# Fitting a helical minibinder to a bacterial protein

A tyrosine on one of the target's strands is the landmark of this site, with histidines, aspartates and further aromatic rings in the loops around it. The target is a bacterial protein, annotated as a large polyvalent protein associated domain-containing protein, and the sequence here may be a single domain of it.

Target sequence: MAYVSKERKAAVVPNIKKVLKKYGVKGTVKVEHHATLCVTLRKIPVGLFPENQTREESHRDVNVYHIDTHYQDRARDFLSELLDAMKGEEWYDRSDAQYDHFDTAWYNSIRIGEWNKAPELV

The binder has 63 residues and meets the site with two helices.

Starting sequence: NRRREILEDIFLSLTKIHVKADVIFKYLIKNGGGLDKEELKKMRYDVSSAIMDAKSFVRKELA

In silico complex, binder last:
């Protein structure tokens, strides 16, 4: 069963903050439902993302399985590095579809702003 | 409140479905000899996008 403890969150927060600082982004790290590590991007440099991806609600939830499809250039690099930092060294997926076995360490979520609150562009 | 708890449970269920779907499609792409890999990649993306749409609706109601 997917689970992210306070200790696992604390273990990945430093590297998450490093990636955010590298790209000039401000954000928060929270755990939702004991199972999802969530990074919310609150302040984003102008030009890091295409404007529609920071303004339109339908484009502000990151599909972490298709970052390369939705994002290019520096945005893609940033999100890929951020996701890697969120996973750290202890994240795993031991799922085996052939045997109907699903074993994911925890879920990862990246949001551009909050619901009803676009990120601040700086 | 009870409505918010139900919506959060649905959102978590959609997250679990998203992971399972991604795992299944990756398996088929790697090991489904005779299947059209490009169609499978398209289906993987289309299913993932539909799940993201559903998650977005739930999050809108949670606001």
């Amino acid at each position: 069963m997917a689970y992210v403890s306070k200790e696992r969150k604390a273990a990945v927060v430093p590297n998450i903050k490093k990636v955010l600082k590298k790209y000039g982004v401000k954000g928060t790290v929270k755990v939702e439902h004991h199972a999802t590590l969530c990074v919310t991007l609150r302040k984003i440099p102008v030009g890091l993302f295409p404007e529609n991806q920071t303004r339109e609600e339908s484009h502000r939830d990151v599909n972490v399985y298709h970052i390369d499809t939705h994002y290019q250039d520096r945005a893609r690099d940033f999100l890929s590095e951020l996701l890697d930092a969120m996973k750290g060294e202890e994240w795993y997926d031991r799922s085996d579809a052939q045997y109907d076995h699903f074993d994911t360490a925890w879920y990862n979520s990246i949001r551009i702003g909050e619901w009803n609150k676009a990120p601040e562009l700086v | 409140n009870r409505r918010r708890e139900i919506l959060e449970d649905i959102f978590l269920s959609l997250t679990k479905i998203h992971v399972k779907a991604d795992v299944i499609f990756k398996y088929l792409i790697k090991n489904g000899g005779g299947l059209d890999k490009e169609e499978l990649k398209k289906m993987r993306y289309d299913v993932s996008s539909a799940i993201m749409d559903a998650k977005s609706f739930v999050r809108k109601e949670l606001a």

All structures and outcomes here are computed rather than measured, with binding judged from the interfaces of predicted complexes. Each step makes one or more replacements in the template, meaning the best design so far.

## 1. Val23→Arg, Ile24→Tyr and Tyr45→His

Set against the starting template, the variant with Val23→Arg, Ile24→Tyr and Tyr45→His is predicted to be a far weaker binder. In the template, Val23 and Ile24 lie against the target's Phe102, while Tyr45 rests on its His66, Thr69 and His70, hydrogen-bonding to the last. The variant cannot be placed reliably. Putting charge and bulk into the Phe102 contact could be costly, but no replacement can be singled out.

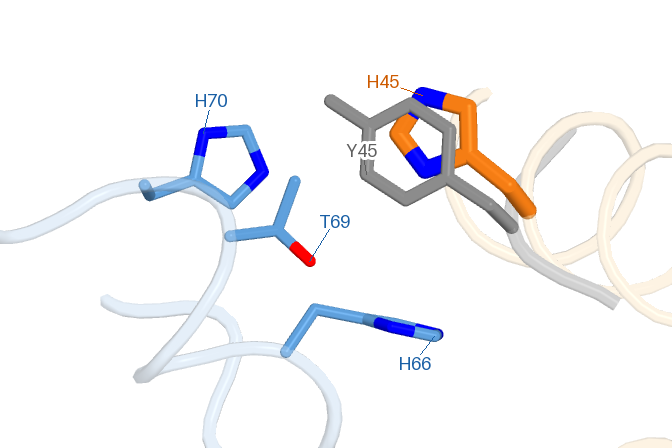
Tyr45→His, overlaid on the template's pose, with the old side chain gray, the new one orange and target His66, Thr69 and His70 blue. The close-ups each come from a single predicted structure, whose polar contacts are dashed; a bond that most other predictions lack is treated as absent in the text.

## 2. Lys16→Trp, Ile24→Ser and Arg44→Val

Between the template and the variant with Lys16→Trp, Ile24→Ser and Arg44→Val, the better predicted binder is the template, by far. The original side chains touch the target's Tyr107, Phe102 and His66, respectively. No dependable complex emerges for the variant, so we can only suspect that tryptophan crowds its partner or that the shorter residues lose their reach.

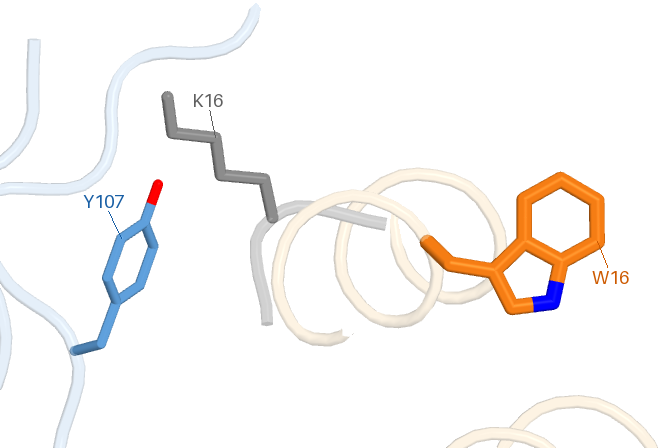
Lys16→Trp beside target Tyr107, overlaid on the template's pose.

## 3. Lys20→Ala, Tyr27→Thr and Ser48→Gly

With Lys20→Ala, Tyr27→Thr and Ser48→Gly, the modelled grip loosens sharply. In the template, Lys20 meets target Phe102, Tyr27 covers target Ala97 and Gln98, and Ser48 hydrogen-bonds to target Asn63. Every replacement removes atoms, and glycine also tends to destabilize helices. The variant's placement is too uncertain to show which loss matters.

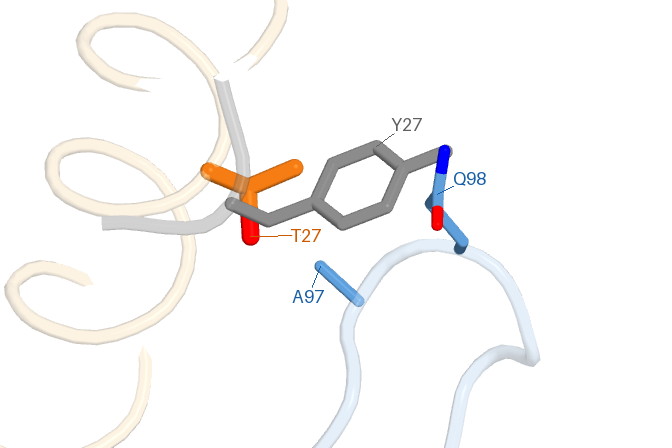
Tyr27→Thr with target Ala97 and Gln98.

## 4. Thr15→Met, Tyr27→Phe and Tyr45→Leu

Together, Thr15→Met, Tyr27→Phe and Tyr45→Leu are expected to leave the binder holding more tightly. Met15 stays on target Tyr107, and Phe27 on target Ala97 and Gln98. Leu45 keeps the target's His66 and Thr69 but gives up His70, hydrogen bond included. Elsewhere, binder Arg59 gains a hydrogen bond to target Ser109.

Each replacement removes a hydroxyl, which suggests that less polar surfaces suit these contacts, though the credit cannot be divided. All three enter the template.

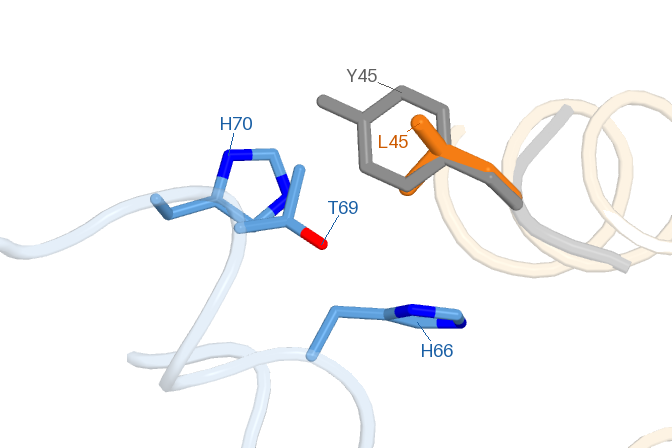
Tyr45→Leu with target His66, Thr69 and His70.

## 5. Lys20→Tyr

In the Lys20→Tyr variant, predicted recognition of the target is poorer than in the template. Tyrosine touches target Phe102 as lysine does, so pairing the rings brings no evident benefit. Binder Arg59 also loses its hydrogen bond to target Ser109, perhaps because the ring subtly changes how the binder sits.

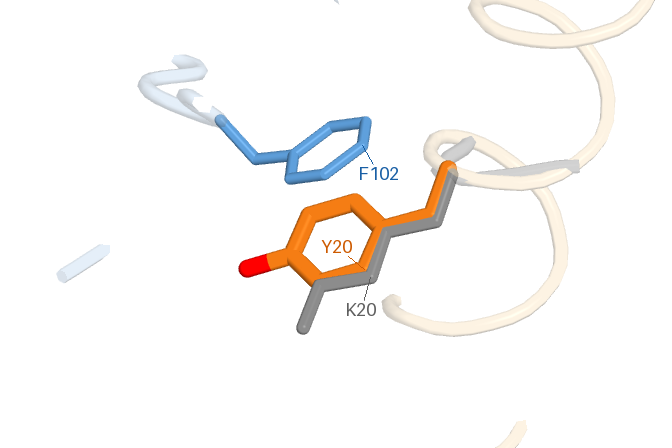
Lys20→Tyr beside target Phe102.

## 6. Gly32→Ala and Ser49→Asp

Adding Gly32→Ala and Ser49→Asp to the binder is predicted to make binding tighter. Ser49 only grazes target Asn63, whereas Asp49 hydrogen-bonds to both Asn63 and His70 of the target. Binder Val23 also picks up target Ala97.

A carboxylate reaches farther than a serine hydroxyl and readily accepts hydrogen bonds, making Asp49 the likelier contributor. Binder position 32 lies in a loop without lasting target contact, although an indirect effect remains possible. Both replacements are carried forward.

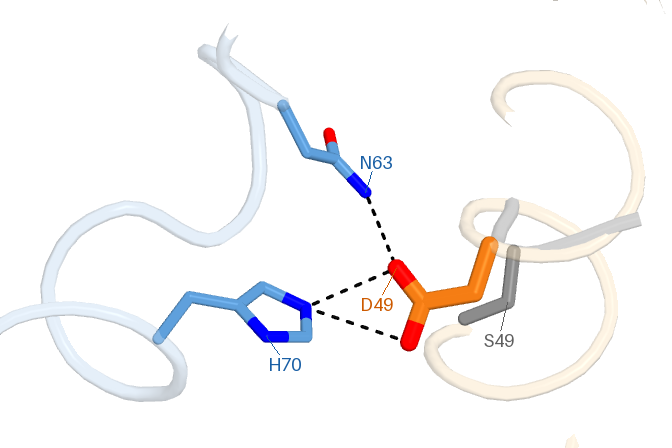
Ser49→Asp with target Asn63 and His70.

## 7. Ser48→Asn

The Ser48→Asn variant, set against the new template, is computed to be a much weaker binder. Asn48 retains a hydrogen bond to target Asn63 and adds one to target His66, which looks attractive locally. However, its neighbour Asp49 loses its bonds to target Asn63 and His70, and binder Val23 leaves target Ala97. The larger side chain seems to disrupt a more valuable network.

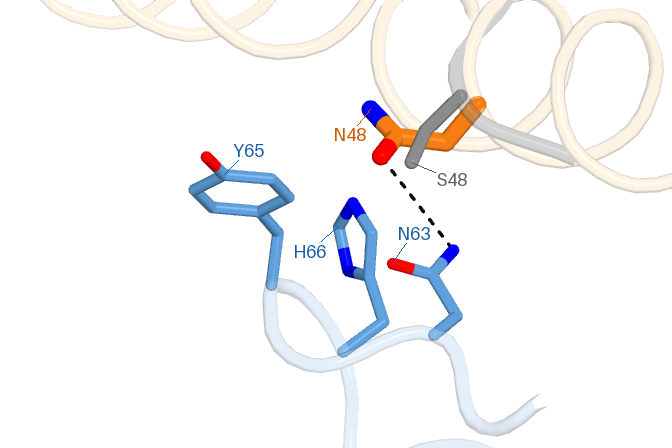
Ser48→Asn with target Asn63, Tyr65 and His66.

## 8. Phe27→Trp and Leu45→Ser

Of the template and the variant with Phe27→Trp and Leu45→Ser, the template is expected to bind better. Trp27 reaches the same target residues as phenylalanine, Ala97 and Gln98. Ser45 merely brushes target His66 and His70, giving up leucine's packing, and binder Val23 loses target Ala97. A new hydrogen bond from binder Arg44 to the backbone of target Tyr65 apparently does not compensate.

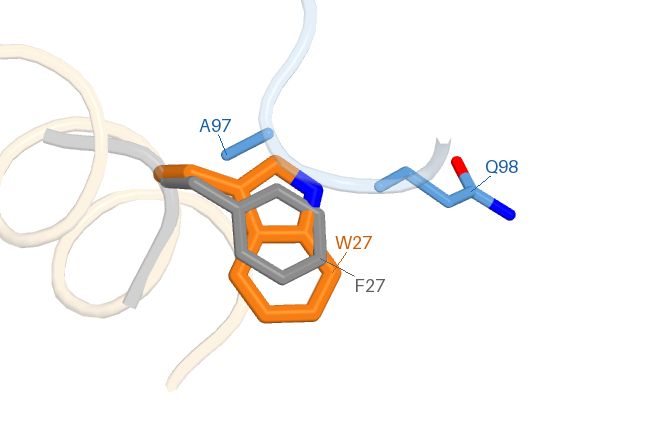
Phe27→Trp with target Ala97 and Gln98.

## 9. Met52→Arg

The predicted grip of the Met52→Arg variant loosens drastically. In the template, Met52 lies across the target's Asp61, Val62 and Asn63. One might expect arginine to pair with that aspartate, but the variant finds no convincing position on the target. This patch probably needs methionine's flexible, nonpolar surface and cannot accommodate a bulky charged group.

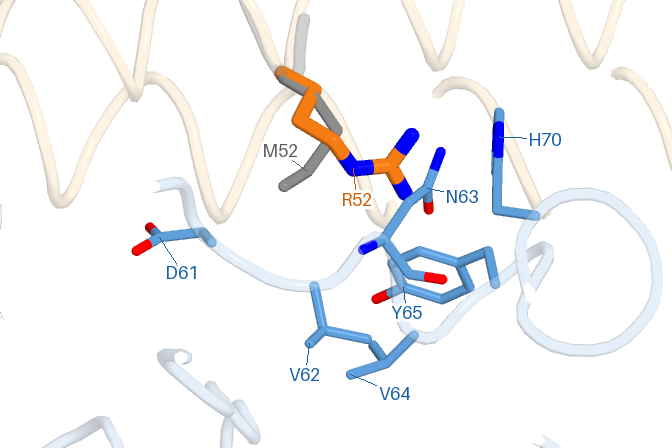
Met52→Arg overlaid on the template's pose, with target Asp61 through Tyr65 and His70.

## 10. Lys16→Ala, Asp22→Thr and Leu45→Phe

Lys16→Ala, Asp22→Thr and Leu45→Phe are predicted to leave the binder holding less tightly. Ala16 scarcely reaches target Tyr107, which lysine lies against, while Thr22 stays on target Tyr65. Phe45 keeps target His66 but exchanges Thr69 for His70. Binder Val19 loses target Thr104, and binder Asp49 loses its bond to target Asn63. Reduced packing and a disturbed polar network may both contribute.

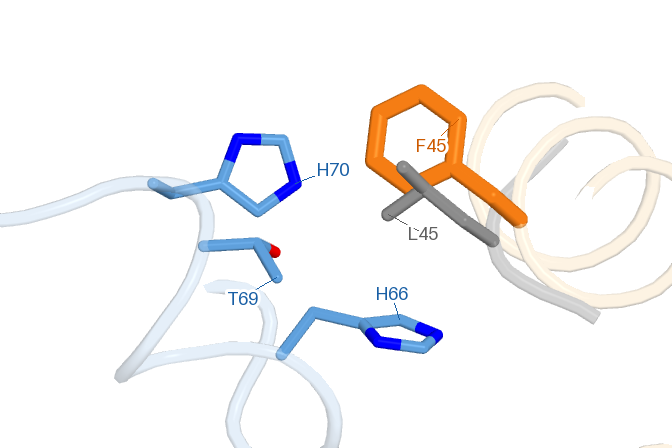
Leu45→Phe with target His66, Thr69 and His70.

## 11. Ser48→Asp

In the Ser48→Asp variant, modelled recognition is far poorer than in the template. Asp48 still hydrogen-bonds to target Asn63 and now touches target His66, but binder Asp49 again loses its hydrogen bonds, and binder Leu45 slips off target Thr69. Adjacent carboxylates may repel, yet neutral asparagine breaks the same bonds, so size is the more plausible common cause.

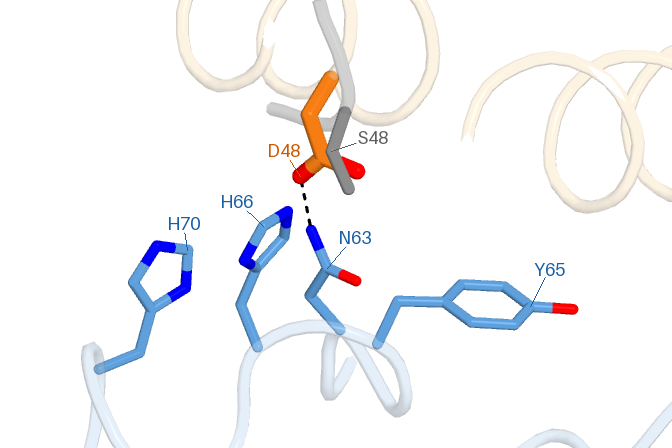
Ser48→Asp with target Asn63, Tyr65, His66 and His70.

## 12. Ile24→Leu, Lys55→Ser and Arg59→Met

Introducing Ile24→Leu, Lys55→Ser and Arg59→Met is expected to make binding much weaker. The template's Arg59 forms salt bridges with target Glu32 and Asp61 and bonds to target Ser109, despite the nearby positive charge of target Arg111. Methionine offers only packing, against target Glu32 and His33. Leu24 loses target Phe102, and Ser55 drops lysine's faint contact with target Asp61.

The whole binder shifts, its Leu12 and Lys16 leaving target Tyr107 as its Phe11 arrives there. Losing the charged anchor is a reasonable explanation, though this step does not isolate it.

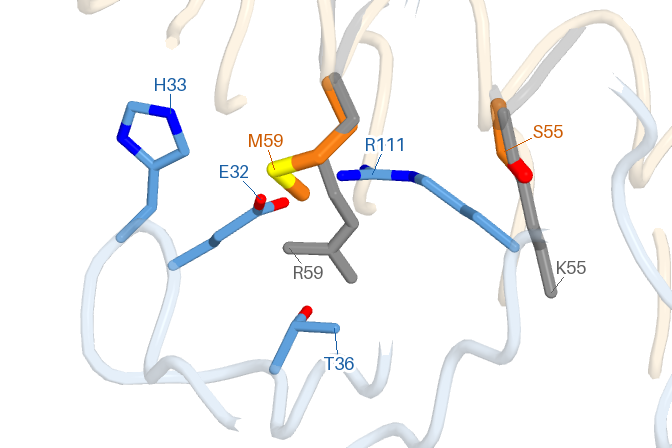
Arg59→Met and Lys55→Ser with target Glu32, His33, Thr36 and Arg111, the template overlaid on the variant's pose.

## 13. His18→Arg and Leu45→Ala

Compared with the template, the variant with His18→Arg and Leu45→Ala is a far weaker binder in the prediction. His18 normally rests against target Tyr65, and Leu45 against target His66 and Thr69. Alanine presumably leaves a gap, and arginine may fit poorly in place of a compact ring, but the new complex is too uncertain to confirm either idea.

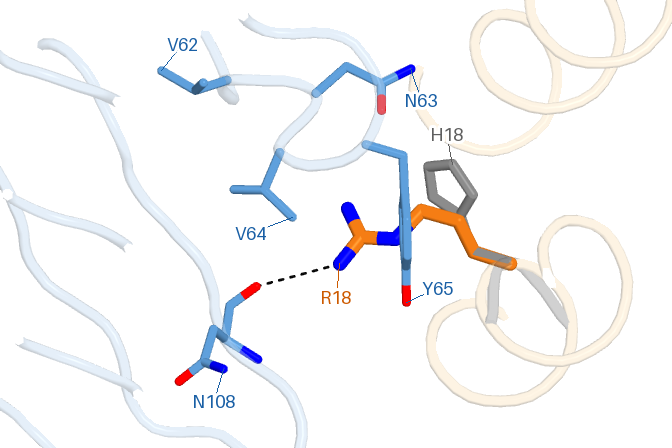
His18→Arg with target Val62 through Tyr65 and Asn108.

## 14. Met43→Leu, Arg44→Gln and Asp49→Ser

Between the template and the variant carrying Met43→Leu, Arg44→Gln and Asp49→Ser, the better computed binder is the template. Position 43 makes no persistent target contact either way, and Gln44 preserves the contact with target His66. Ser49, however, loses the bonds to target Asn63 and His70, and binder Val23 lets go of target Ala97. This reverses the contacts gained in step 6, strengthening the case for aspartate.

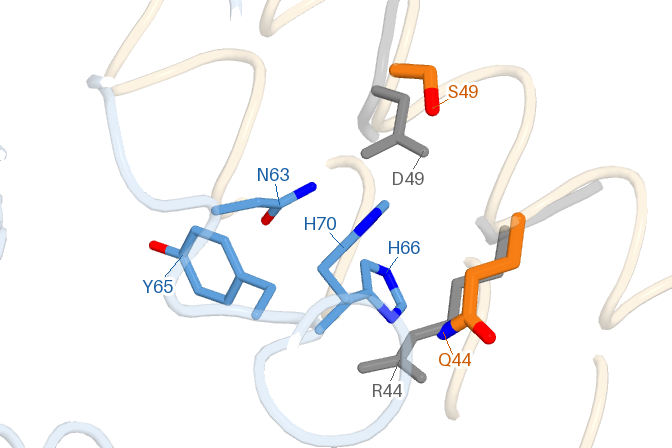
Arg44→Gln and Asp49→Ser with target Asn63, Tyr65, His66 and His70.

## 15. Lys16→Ile, Val19→Asn and Ala63→Leu

With Lys16→Ile, Val19→Asn and Ala63→Leu, the binder's predicted grip stays about the same. Ile16 remains on target Tyr107, Asn19 adds hydrogen bonds to target Tyr65 and Thr104, and Leu63 reaches target Asn116 as well as Trp115. Binder Glu8 gains a bond to target His33.

Losses appear to offset these gains: binder Leu12 leaves target Tyr107, Val23 leaves target Ala97, and Arg59 loses its salt bridge to target Glu32. The template is retained.

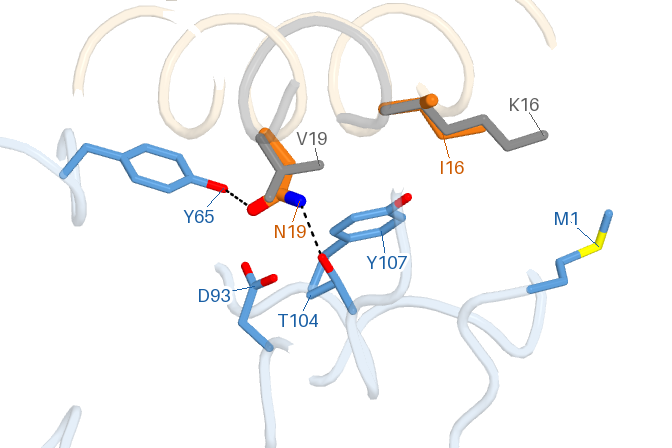
Val19→Asn and Lys16→Ile with target Tyr65, Asp93, Thr104 and Tyr107.

## 16. Ile24→Phe and Ser48→His

Ile24→Phe and Ser48→His are expected to leave the binder holding far less tightly. Rings replace both the isoleucine against target Phe102 and the serine bonded to target Asn63, and no trustworthy arrangement results. Crowding at position 48 would agree with the asparagine and aspartate variants, although Phe24 may share responsibility.

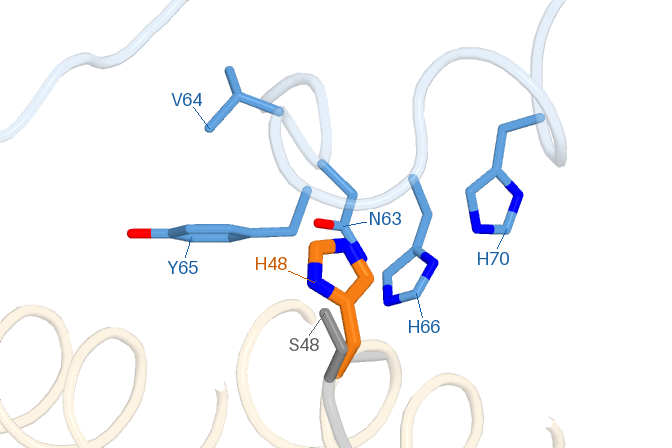
Ser48→His overlaid on the template's pose, with target Asn63 through His66 and His70.

## 17. Val19→His

In the Val19→His variant, predicted recognition improves over the template. Histidine preserves valine's contacts with target Thr104 and Tyr107 while reaching the target's Asp93 and Ser95 and hydrogen-bonding to both. Imidazole seems suited to this mixed surface, offering a flat face for packing and polar nitrogens at its edge. Asparagine, in step 15, bonds to different partners, so reach may matter as well as polarity. His19 joins the template.

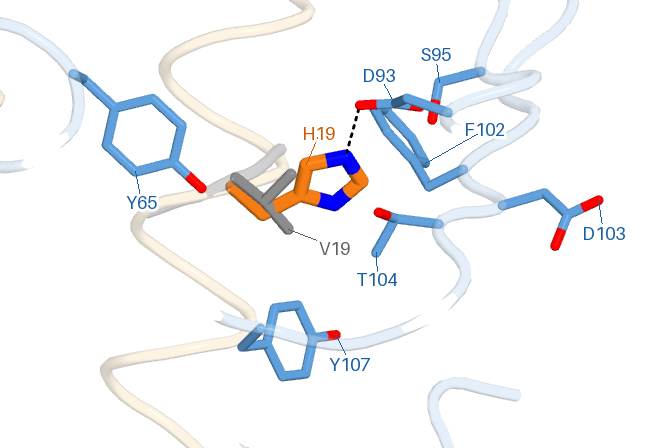
Val19→His with target residues including Asp93, Ser95, Thr104 and Tyr107.

## 18. His18→Leu and Asp22→Phe

Adding His18→Leu and Asp22→Phe is predicted to make binding weaker. Both positions touch target Tyr65 before and after, so the contacts do not explain the decline. Surrounding this tyrosine with more hydrophobic side chains brings no benefit here, and neither replacement is kept.

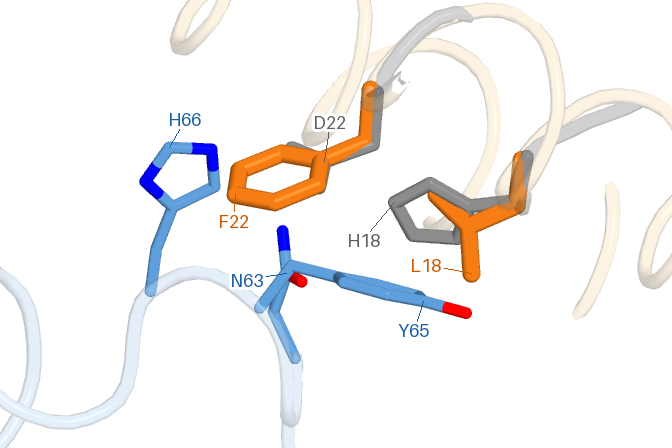
Asp22→Phe and His18→Leu with target Asn63, Tyr65 and His66.

## What the target wants from a binder

The best design overall comes from step 17 and is predicted to bind far better than the start, with a confidently modelled interface. It carries Thr15→Met, Val19→His, Tyr27→Phe, Gly32→Ala, Tyr45→Leu and Ser49→Asp.

Final sequence: NRRREILEDIFLSLMKIHHKADVIFKFLIKNAGGLDKEELKKMRLDVSDAIMDAKSFVRKELA

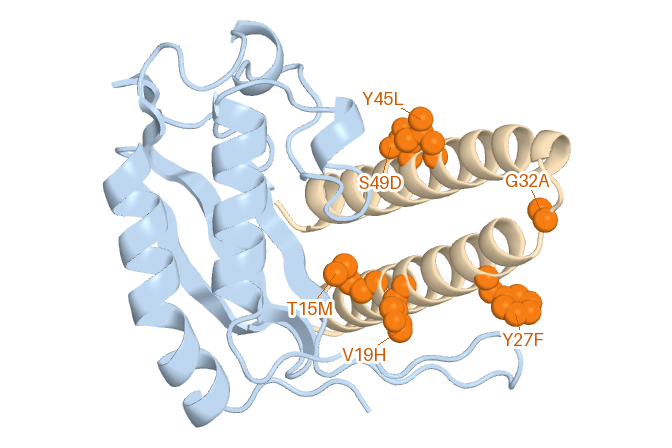
The final complex, with the target pale blue, the binder pale orange and side chains that differ from the start as orange spheres.

Along the binder's first helix, the predictions favor broad packing: Leu12, Met15 and Lys16 against target Tyr107; Lys20, Val23 and Ile24 around target Phe102; and Phe27 over target Ala97 and Gln98. Position 19 favors histidine, which both packs and hydrogen-bonds and is the only improvement traced to a single replacement. Beside target Tyr65, the polar pair His18 and Asp22 is preferred.

On the second helix, they favor a medium-sized aliphatic residue at 45, a small serine at 48, and an aspartate at 49 bridging target Asn63 and His70. Farther along, they favor methionine at 52 and, probably, arginine at 59 to pair with target Glu32 and Asp61.

The clearest things to avoid are a larger side chain at 48, arginine at 52 and tyrosine at 20. Replacing Ile24 or shrinking Leu45 also looks risky, though that evidence comes only from combined changes. Above all, the predictions favor new contacts that leave the existing hydrogen bonds and salt bridges of binder Asp49 and Arg59 intact.